# Design review of an antibody Fv against bacterial mannose-6-phosphate isomerase

The starting design was an antibody Fv whose heavy chain (HC) and light chain (LC) sat across loops and strands of a bacterial mannose-6-phosphate isomerase. All structures and binding outcomes here were computed, not measured.

Target sequence: MSEINQLGKVYERPWGTYQTINFTDKSQTKIITVKPQGQLSLQKHFKRAEHWVVVTGRPTITVDDNVREYNVGEHIFIPKEAVHRLENFTDSDIQIIEVQVGDYLGEDDIVRLEDIYKRS

Starting design: VH: QVQLVQSGAEVKKPGASVKVSCKGSGYTFTDYEIHWVRQAPGQRLEWIGEIFPRVDFTKYNQKFKGRVTLTVDISASTAYMELSSLRSEDTAVYYCARAILSRPLLGVLDIWGQGTLVTVSS VL: DVVMTQSPLSLPVTPGEPASISCRSSQSLLSLVLGRKLNWYLQKPGQSPQLLIYGASNRASGVPDRFSGSGSGTDFTLKISRVEAEDVGVYYCMQNVQSPYTFGQGTKVEIK

Here is the predicted structure of the unmutated complex.
Amino acid sequence: MSEINQLGKVYERPWGTYQTINFTDKSQTKIITVKPQGQLSLQKHFKRAEHWVVVTGRPTITVDDNVREYNVGEHIFIPKEAVHRLENFTDSDIQIIEVQVGDYLGEDDIVRLEDIYKRS
Amino acid sequence: QVQLVQSGAEVKKPGASVKVSCKGSGYTFTDYEIHWVRQAPGQRLEWIGEIFPRVDFTKYNQKFKGRVTLTVDISASTAYMELSSLRSEDTAVYYCARAILSRPLLGVLDIWGQGTLVTVSS
Amino acid sequence: DVVMTQSPLSLPVTPGEPASISCRSSQSLLSLVLGRKLNWYLQKPGQSPQLLIYGASNRASGVPDRFSGSGSGTDFTLKISRVEAEDVGVYYCMQNVQSPYTFGQGTKVEIK
């Protein structure tokens, strides 16, 4: 059974929080907040693409072989199957808005290639 | 013991279809991709496609465009490859293989089935 | 498609002697995030392929240390320091940097 986020619920993770703020048949919109030195897993998704907009701070973002810092207002496209990672190496929170687009948006559509918090 | 066990050899006429099964055991079927690779007599290995059972994701080599369909039955831990409109050049041994989805082995085909000979003759 | 080219295609060896197999790719197999996406397989007579080396230089579980891999970018080498009778078969390099995954022609190692 696929995992479905509860609309409006804030989920706590070792690196910070995420919250689904909108759902449609083909999209899910999240706010992701990463605390200082927080690092999400290096991961990929098979059935969805993602669009990120930087709202606060200066995250370090990996998409395939591109790794750099991004400024507030920049957009990042993550194609299906692209290896990606969101990291905060600064002393302040960072926040992005993430729009997922695809025919399947379940939370089980993830493989974690590397995870410093060793989540199973 | 991690194993992939394939269905037996098939003899087909040109224009027919074949469906090869690949049953996985000894591991969590939905944590790995299944890839399909064939080897015609005296030829190199040739990648056909991949399927990720957990989310029904497939990708195909365009060489087989429109002729190959990969499916899974999760409850049976079994993957299937169906190849249609068979030609004599499709005579080959067809392998399934498990692909690892985490570093450092990402995309590596670590366990292979025993192979299924498909012979296409008029 | 990424073209994989092996040499030699046939390699007769005397037991106890070293063997060396070259593999070249038509484009770089280096992923800056994931490392070198080059693998070596051995297909012994009558058997399915088995993994020997992944990530250009890492031996798979159970593979003897007489096997070693090296290389970067587009040029890769598999070495067997002392060939044994059980090492006969066809060796293939394979790239998994992009679909379709592609294999070299194979190098048939046999006892002369």

Numbering runs sequentially along each chain. CDR-H2 covered target Phe46 with HC Phe52, Val55 and Phe57, joined by HC Glu33 from CDR-H1, while HC Lys59 formed a salt bridge with target Glu81. CDR-H3 lay along the target strand from Val111 to Glu114, and CDR-L1 met target Asp65 and Leu42. Each mutant was made from, and compared with, the best design so far, called the reference.

## HC Val55→Ile + Phe57→Trp

Per the model, HC Val55→Ile + Phe57→Trp probably enhanced recognition of the target, and this mutant became the reference. HC Ile55 traded target Tyr104 for Asp108 and gained a backbone hydrogen bond to target Lys47. HC Trp57 kept target Phe46 and Glu81 and also reached Lys47. The larger side chains may have filled this patch better, though neither was tested alone.

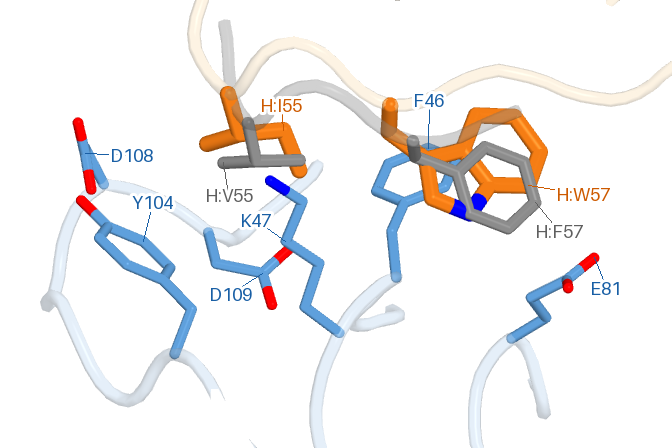
HC Val55→Ile + Phe57→Trp near target Phe46, Lys47, Glu81 and Asp108, with old side chains gray, new ones orange and target residues blue. Each close-up shows one of several predicted models, with close polar atoms joined by dashes; the text follows the consensus of the predictions, so the two can differ.

## HC Arg54→Asn + Ile55→Pro

With HC Arg54→Asn + Ile55→Pro applied, predicted binding was greatly reduced. HC Arg54 had hydrogen-bonded to the target backbone at Asp108 and Ile110. The mutant could not be placed reliably, so its contacts were unknown. Asparagine's shorter reach and proline's constraint on the loop were both plausible causes.

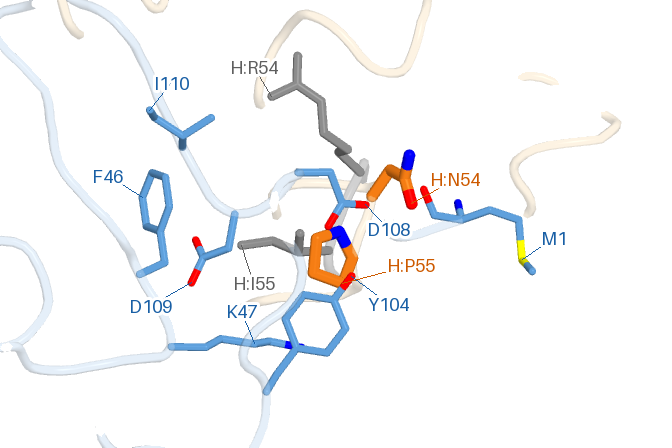
HC Arg54→Asn + Ile55→Pro laid onto the reference pose, near target Phe46, Lys47, Asp108 and Ile110.

## HC Glu33→Met

In silico, HC Glu33→Met raised predicted affinity sharply, and the edit was carried forward. The glutamate had only grazed target Phe46, whereas methionine packed against it. A flexible nonpolar side chain likely suited the aromatic ring better than a carboxylate, which is costly to remove from water.

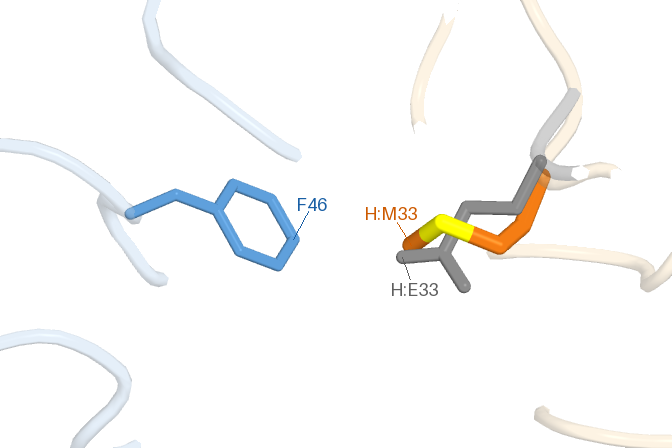
HC Glu33→Met beside target Phe46.

## HC Trp57→Arg + LC Leu30→Tyr

Put simply, HC Trp57→Arg + LC Leu30→Tyr was predicted to make the binder stick far less tightly. HC Arg57 gained a salt bridge to target Glu81 but left target Lys47, which also lost its hydrogen bond from HC Ile55. LC Tyr30 found no stable partner where leucine had brushed target Asp65. The new charge pair apparently could not offset the losses.

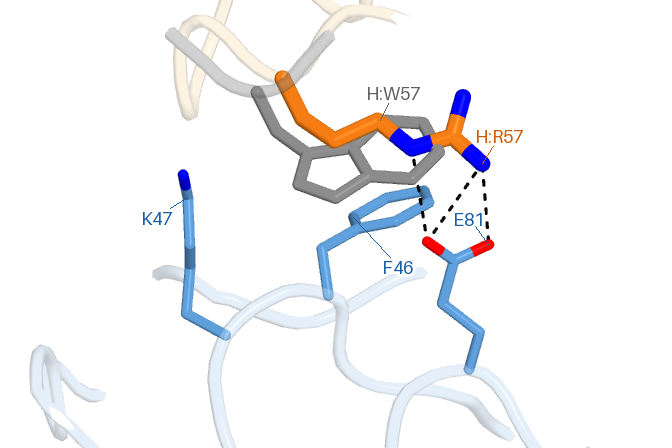
HC Trp57→Arg with target Phe46, Lys47 and Glu81.

## HC Leu101→Ser + Arg103→Tyr

Per the model, HC Leu101→Ser + Arg103→Tyr probably impaired recognition severely. Serine gave up the leucine's packing on target Val111. Tyrosine replaced the salt bridge to target Glu114 with a hydrogen bond and lost the backbone pairing with target Leu113, from which HC Ser102 and Leu106 also withdrew. CDR-H3 seemed to have loosened along the strand.

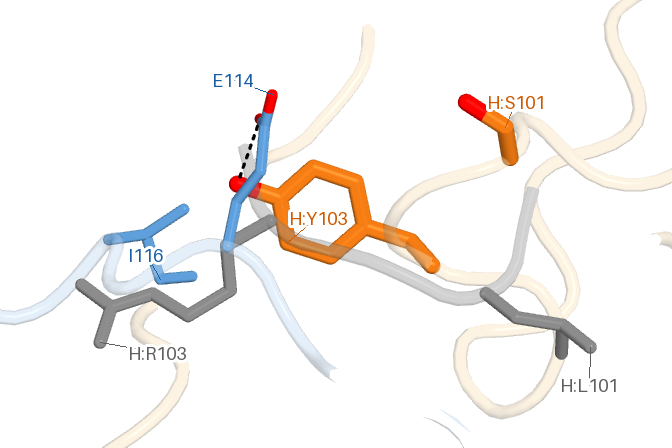
HC Leu101→Ser + Arg103→Tyr near target Glu114 and Ile116, with the reference laid onto the new pose.

## HC Trp57→Tyr + Lys59→Tyr

With HC Trp57→Tyr + Lys59→Tyr applied, modelled binding was much weaker. HC Tyr57 hydrogen-bonded to target Glu81, but the salt bridge from HC Lys59 was gone. Neither HC Tyr57 nor Ile55 packed against target Lys47, so lost packing and lost charge pairing could both have contributed.

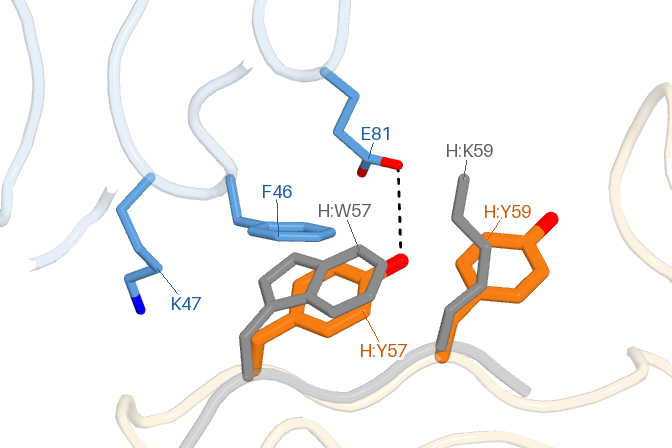
HC Trp57→Tyr + Lys59→Tyr with target Phe46, Lys47 and Glu81.

## HC Trp57→Met

In silico, HC Trp57→Met lowered expected affinity. Methionine still touched target Phe46 but no longer Lys47 or Glu81. Hydrophobicity alone appeared insufficient here without the broad indole ring to span the patch.

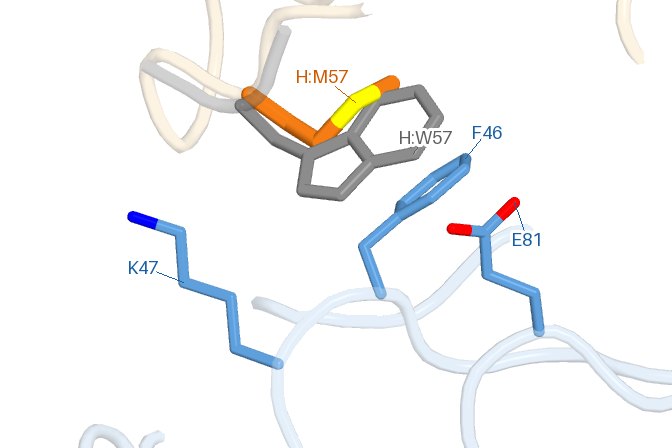
HC Trp57→Met with target Phe46, Lys47 and Glu81.

## HC Phe52→Leu + Trp57→Tyr

HC Phe52→Leu + Trp57→Tyr was predicted to make the binder hold on far less tightly. Both new residues stayed on target Phe46, but HC Leu52 lost target Val111, and HC Tyr57 lost target Lys47 while hydrogen-bonding to Glu81. Each smaller side chain covered less of the target, a likely reason for the drop.

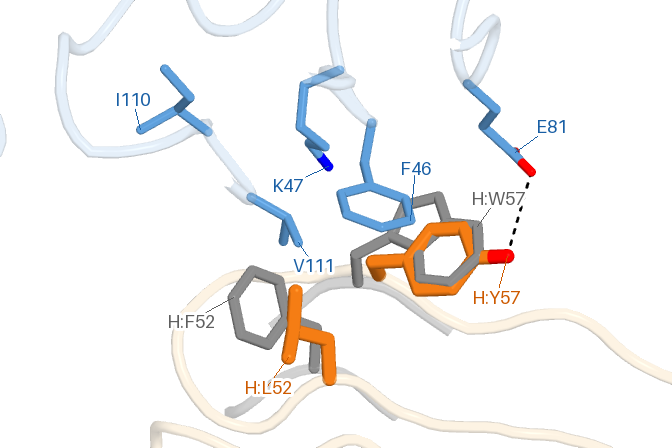
HC Phe52→Leu + Trp57→Tyr with target Phe46, Lys47, Glu81 and Val111.

## HC Arg54→Lys + Trp57→Tyr

Per the model, HC Arg54→Lys + Trp57→Tyr probably weakened recognition greatly. HC Lys54 hydrogen-bonded to the target backbone at Asp108 and Ile110 but lacked arginine's packing against Asp108. HC Tyr57 again missed target Lys47. Conserving charge and aromatic character was apparently not enough when shape changed.

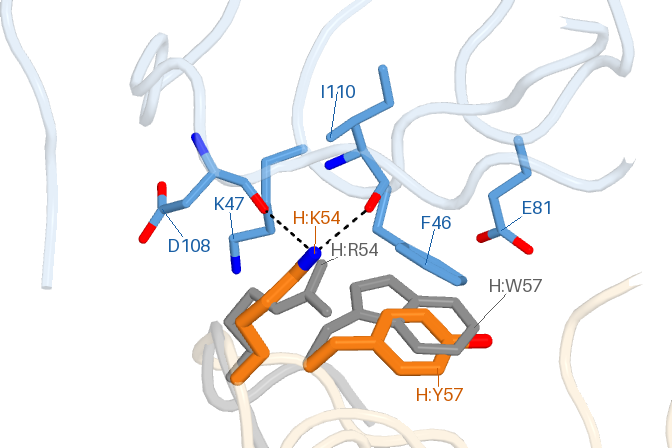
HC Arg54→Lys + Trp57→Tyr with target Phe46, Lys47, Asp108 and Ile110.

## HC Phe52→Val + Leu106→Tyr

With HC Phe52→Val + Leu106→Tyr applied, predicted binding was reduced. HC Val52 kept target Phe46 but fell short of Val111. HC Tyr106 retained target Leu113 and added packing and a hydrogen bond to target Lys44, gains that seemingly did not cover the loss.

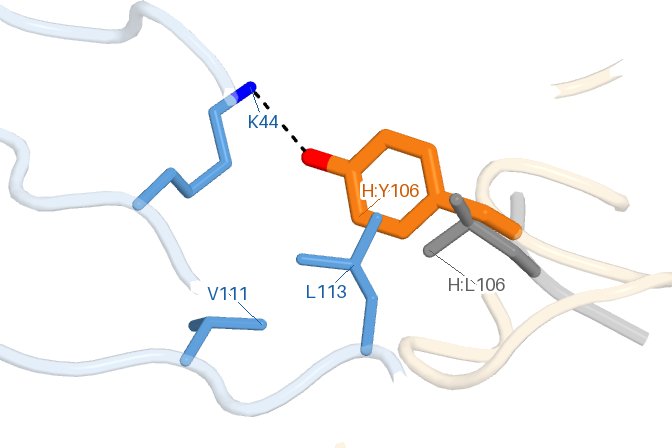
HC Leu106→Tyr with target Lys44, Val111 and Leu113.

## LC Leu34→Asp

In silico, LC Leu34→Asp lowered predicted affinity steeply. The leucine had only skimmed target Leu42, Val83 and Leu113, and aspartate skimmed just the last. Nearby, LC Ser31 lost its hydrogen bond to target Asp65 and LC Val33 left target Leu42. A charge facing this nonpolar patch may have unsettled CDR-L1.

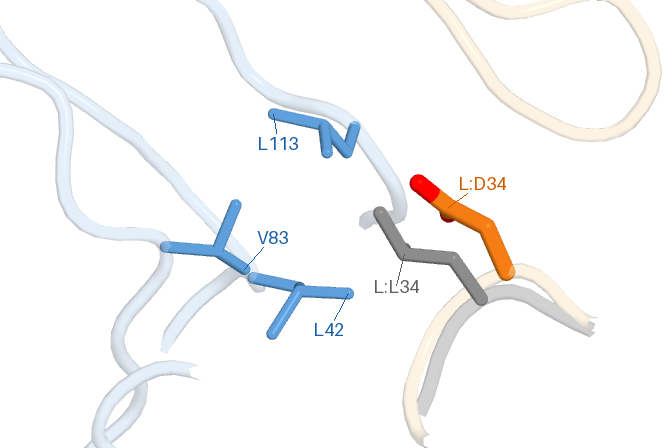
LC Leu34→Asp with target Leu42, Val83 and Leu113.

## HC Phe52→Ile + Arg103→Tyr

Put simply, HC Phe52→Ile + Arg103→Tyr made the modelled binder stick much less tightly. HC Tyr103 found broad new contacts, including target Lys44 and Val83 and backbone pairing with target Arg112 and Glu114, but the Glu114 salt bridge vanished. HC Ile52 lost target Val111, and HC Met33 came off target Phe46. The rearranged CDR-H3 apparently could not compensate.

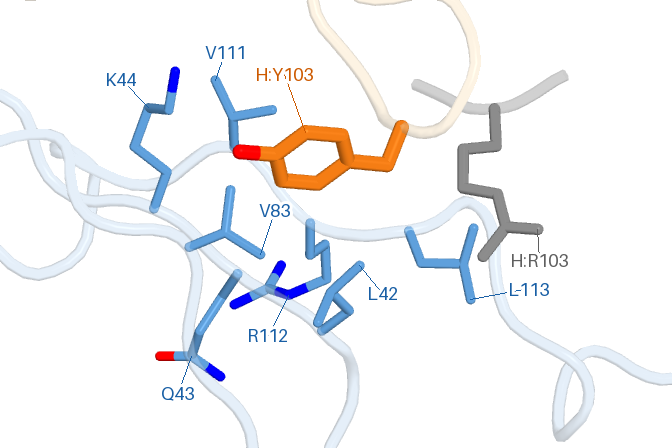
HC Arg103→Tyr near target Lys44, Val83, Arg112 and Leu113, with the reference laid onto the new pose.

## HC Phe52→Val

Per the model, HC Phe52→Val alone probably impaired recognition severely. Valine lost target Val111, while HC Met33 lost target Phe46 and HC Ser102 lost target Leu113. The phenyl ring likely bridged the target's loop and strand and supported neighbouring contacts. The milder loss alongside HC Leu106→Tyr suggested that tyrosine had partly compensated there.

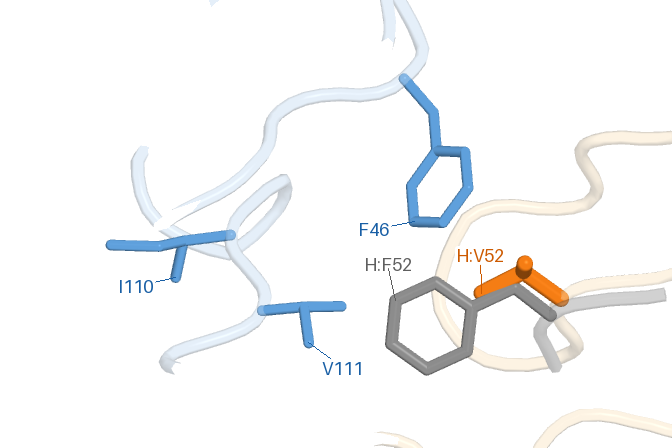
HC Phe52→Val with target Phe46, Ile110 and Val111.

## HC Trp57→Tyr

With only HC Trp57→Tyr applied, computed binding was reduced. Tyrosine gained a hydrogen bond to target Glu81 but stopped packing against target Lys47, whose backbone partner shifted from HC Ile55 to Asp56. The double mutants containing this edit had fared worse still, implying that HC Lys59→Tyr, Phe52→Leu and Arg54→Lys each added a cost.

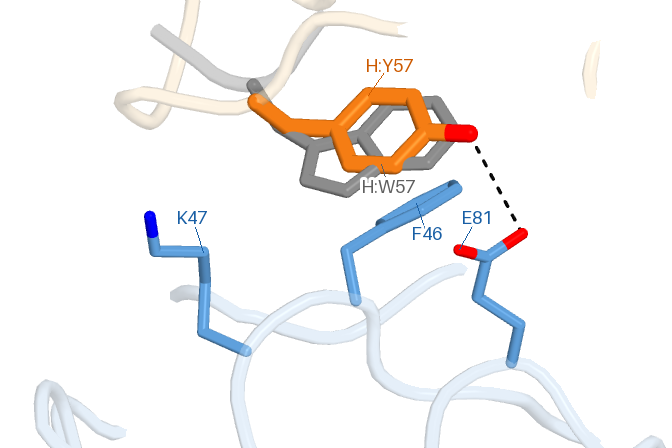
HC Trp57→Tyr with target Phe46, Lys47 and Glu81.

## HC Leu101→Ser + Arg103→Lys

In silico, HC Leu101→Ser + Arg103→Lys lowered expected affinity. Serine again lost target Val111. Lysine rested against target Glu114 without the salt bridge or the backbone pairing to target Leu113. The loss was smaller than with HC Ser101 and Tyr103, perhaps because a positive charge remained near the glutamate.

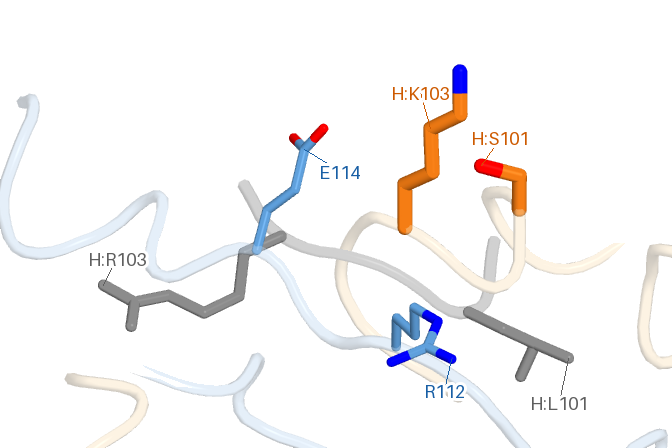
HC Leu101→Ser + Arg103→Lys near target Arg112 and Glu114, with the reference laid onto the new pose.

## LC Ser31→Arg + Lys37→Arg

LC Ser31→Arg + Lys37→Arg was predicted to make the binder stick more tightly, and this mutant became the reference. LC Arg31 packed against target Asp65 where serine had hydrogen-bonded, while LC position 37 had no lasting target contact before or after. Positive charge near the aspartate may have helped, but no salt bridge appeared and the contacts did not settle the cause.

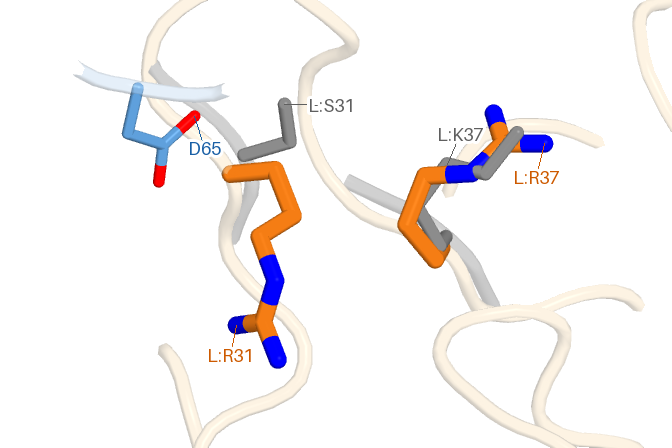
LC Ser31→Arg + Lys37→Arg with target Asp65.

## HC Ser102→Gly + LC Arg37→Lys

Per the model, HC Ser102→Gly + LC Arg37→Lys probably impaired recognition. The serine had packed against target Leu113, whereas glycine only brushed it and Arg112, although HC Arg103 gained packing on that leucine. LC position 37 still had no stable partner on the target. Either a more flexible CDR-H3 or an indirect effect of the LC reversion could have been responsible.

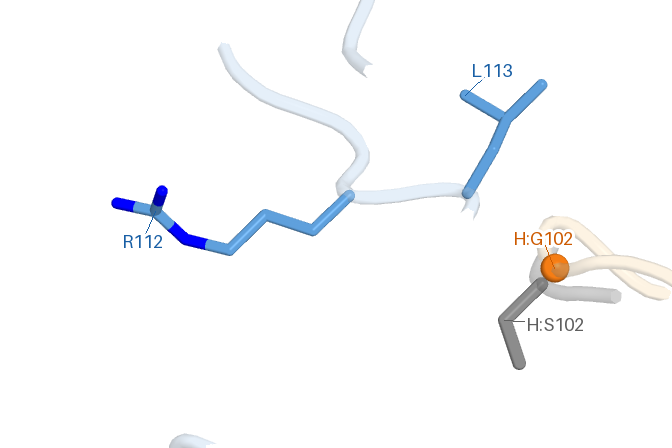
HC Ser102→Gly with target Arg112 and Leu113.

## The final design

The best design carried HC Glu33→Met + Val55→Ile + Phe57→Trp and LC Ser31→Arg + Lys37→Arg. Its predicted binding was far better than the starting design's, and its interface was modelled with confidence.

Final design: VH: QVQLVQSGAEVKKPGASVKVSCKGSGYTFTDYMIHWVRQAPGQRLEWIGEIFPRIDWTKYNQKFKGRVTLTVDISASTAYMELSSLRSEDTAVYYCARAILSRPLLGVLDIWGQGTLVTVSS VL: DVVMTQSPLSLPVTPGEPASISCRSSQSLLRLVLGRRLNWYLQKPGQSPQLLIYGASNRASGVPDRFSGSGSGTDFTLKISRVEAEDVGVYYCMQNVQSPYTFGQGTKVEIK

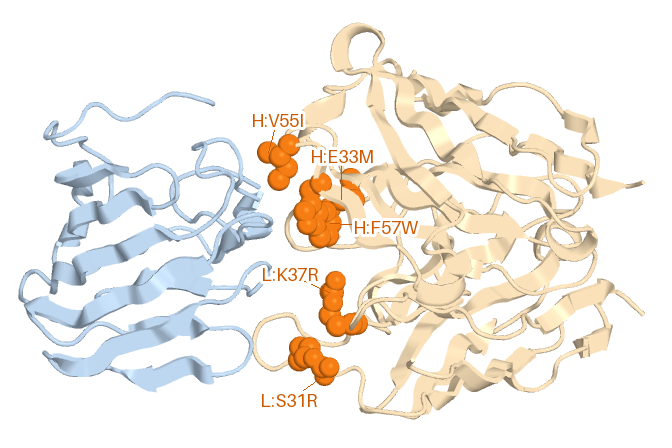
The final complex, with the target pale blue, the binder pale orange and side chains changed from the start as orange spheres.

## What this target wants from a binder

The predictions favored a nonpolar enclosure around target Phe46, built from HC Met33, Phe52, Ile55 and Trp57. Methionine in place of glutamate gave the clearest single gain. The aromatic positions seemed to need reach, with HC Phe52 extending to target Val111 and HC Trp57 to target Lys47, which no replacement matched.

Around that core, they favored basic residues facing acidic ones: HC Arg54 by target Asp108, HC Lys59 by target Glu81, HC Arg103 by target Glu114 and, less certainly, LC Arg31 by target Asp65. They also favored keeping CDR-H3 against target Val111 and Leu113 through HC Leu101, Ser102 and the Arg103 backbone, although that evidence came only from paired edits.

They disfavored acidic side chains at HC position 33 or LC position 34, where the target surface is nonpolar, smaller residues at HC positions 52 and 57, and giving up broad packing for a new polar bond to target Glu81.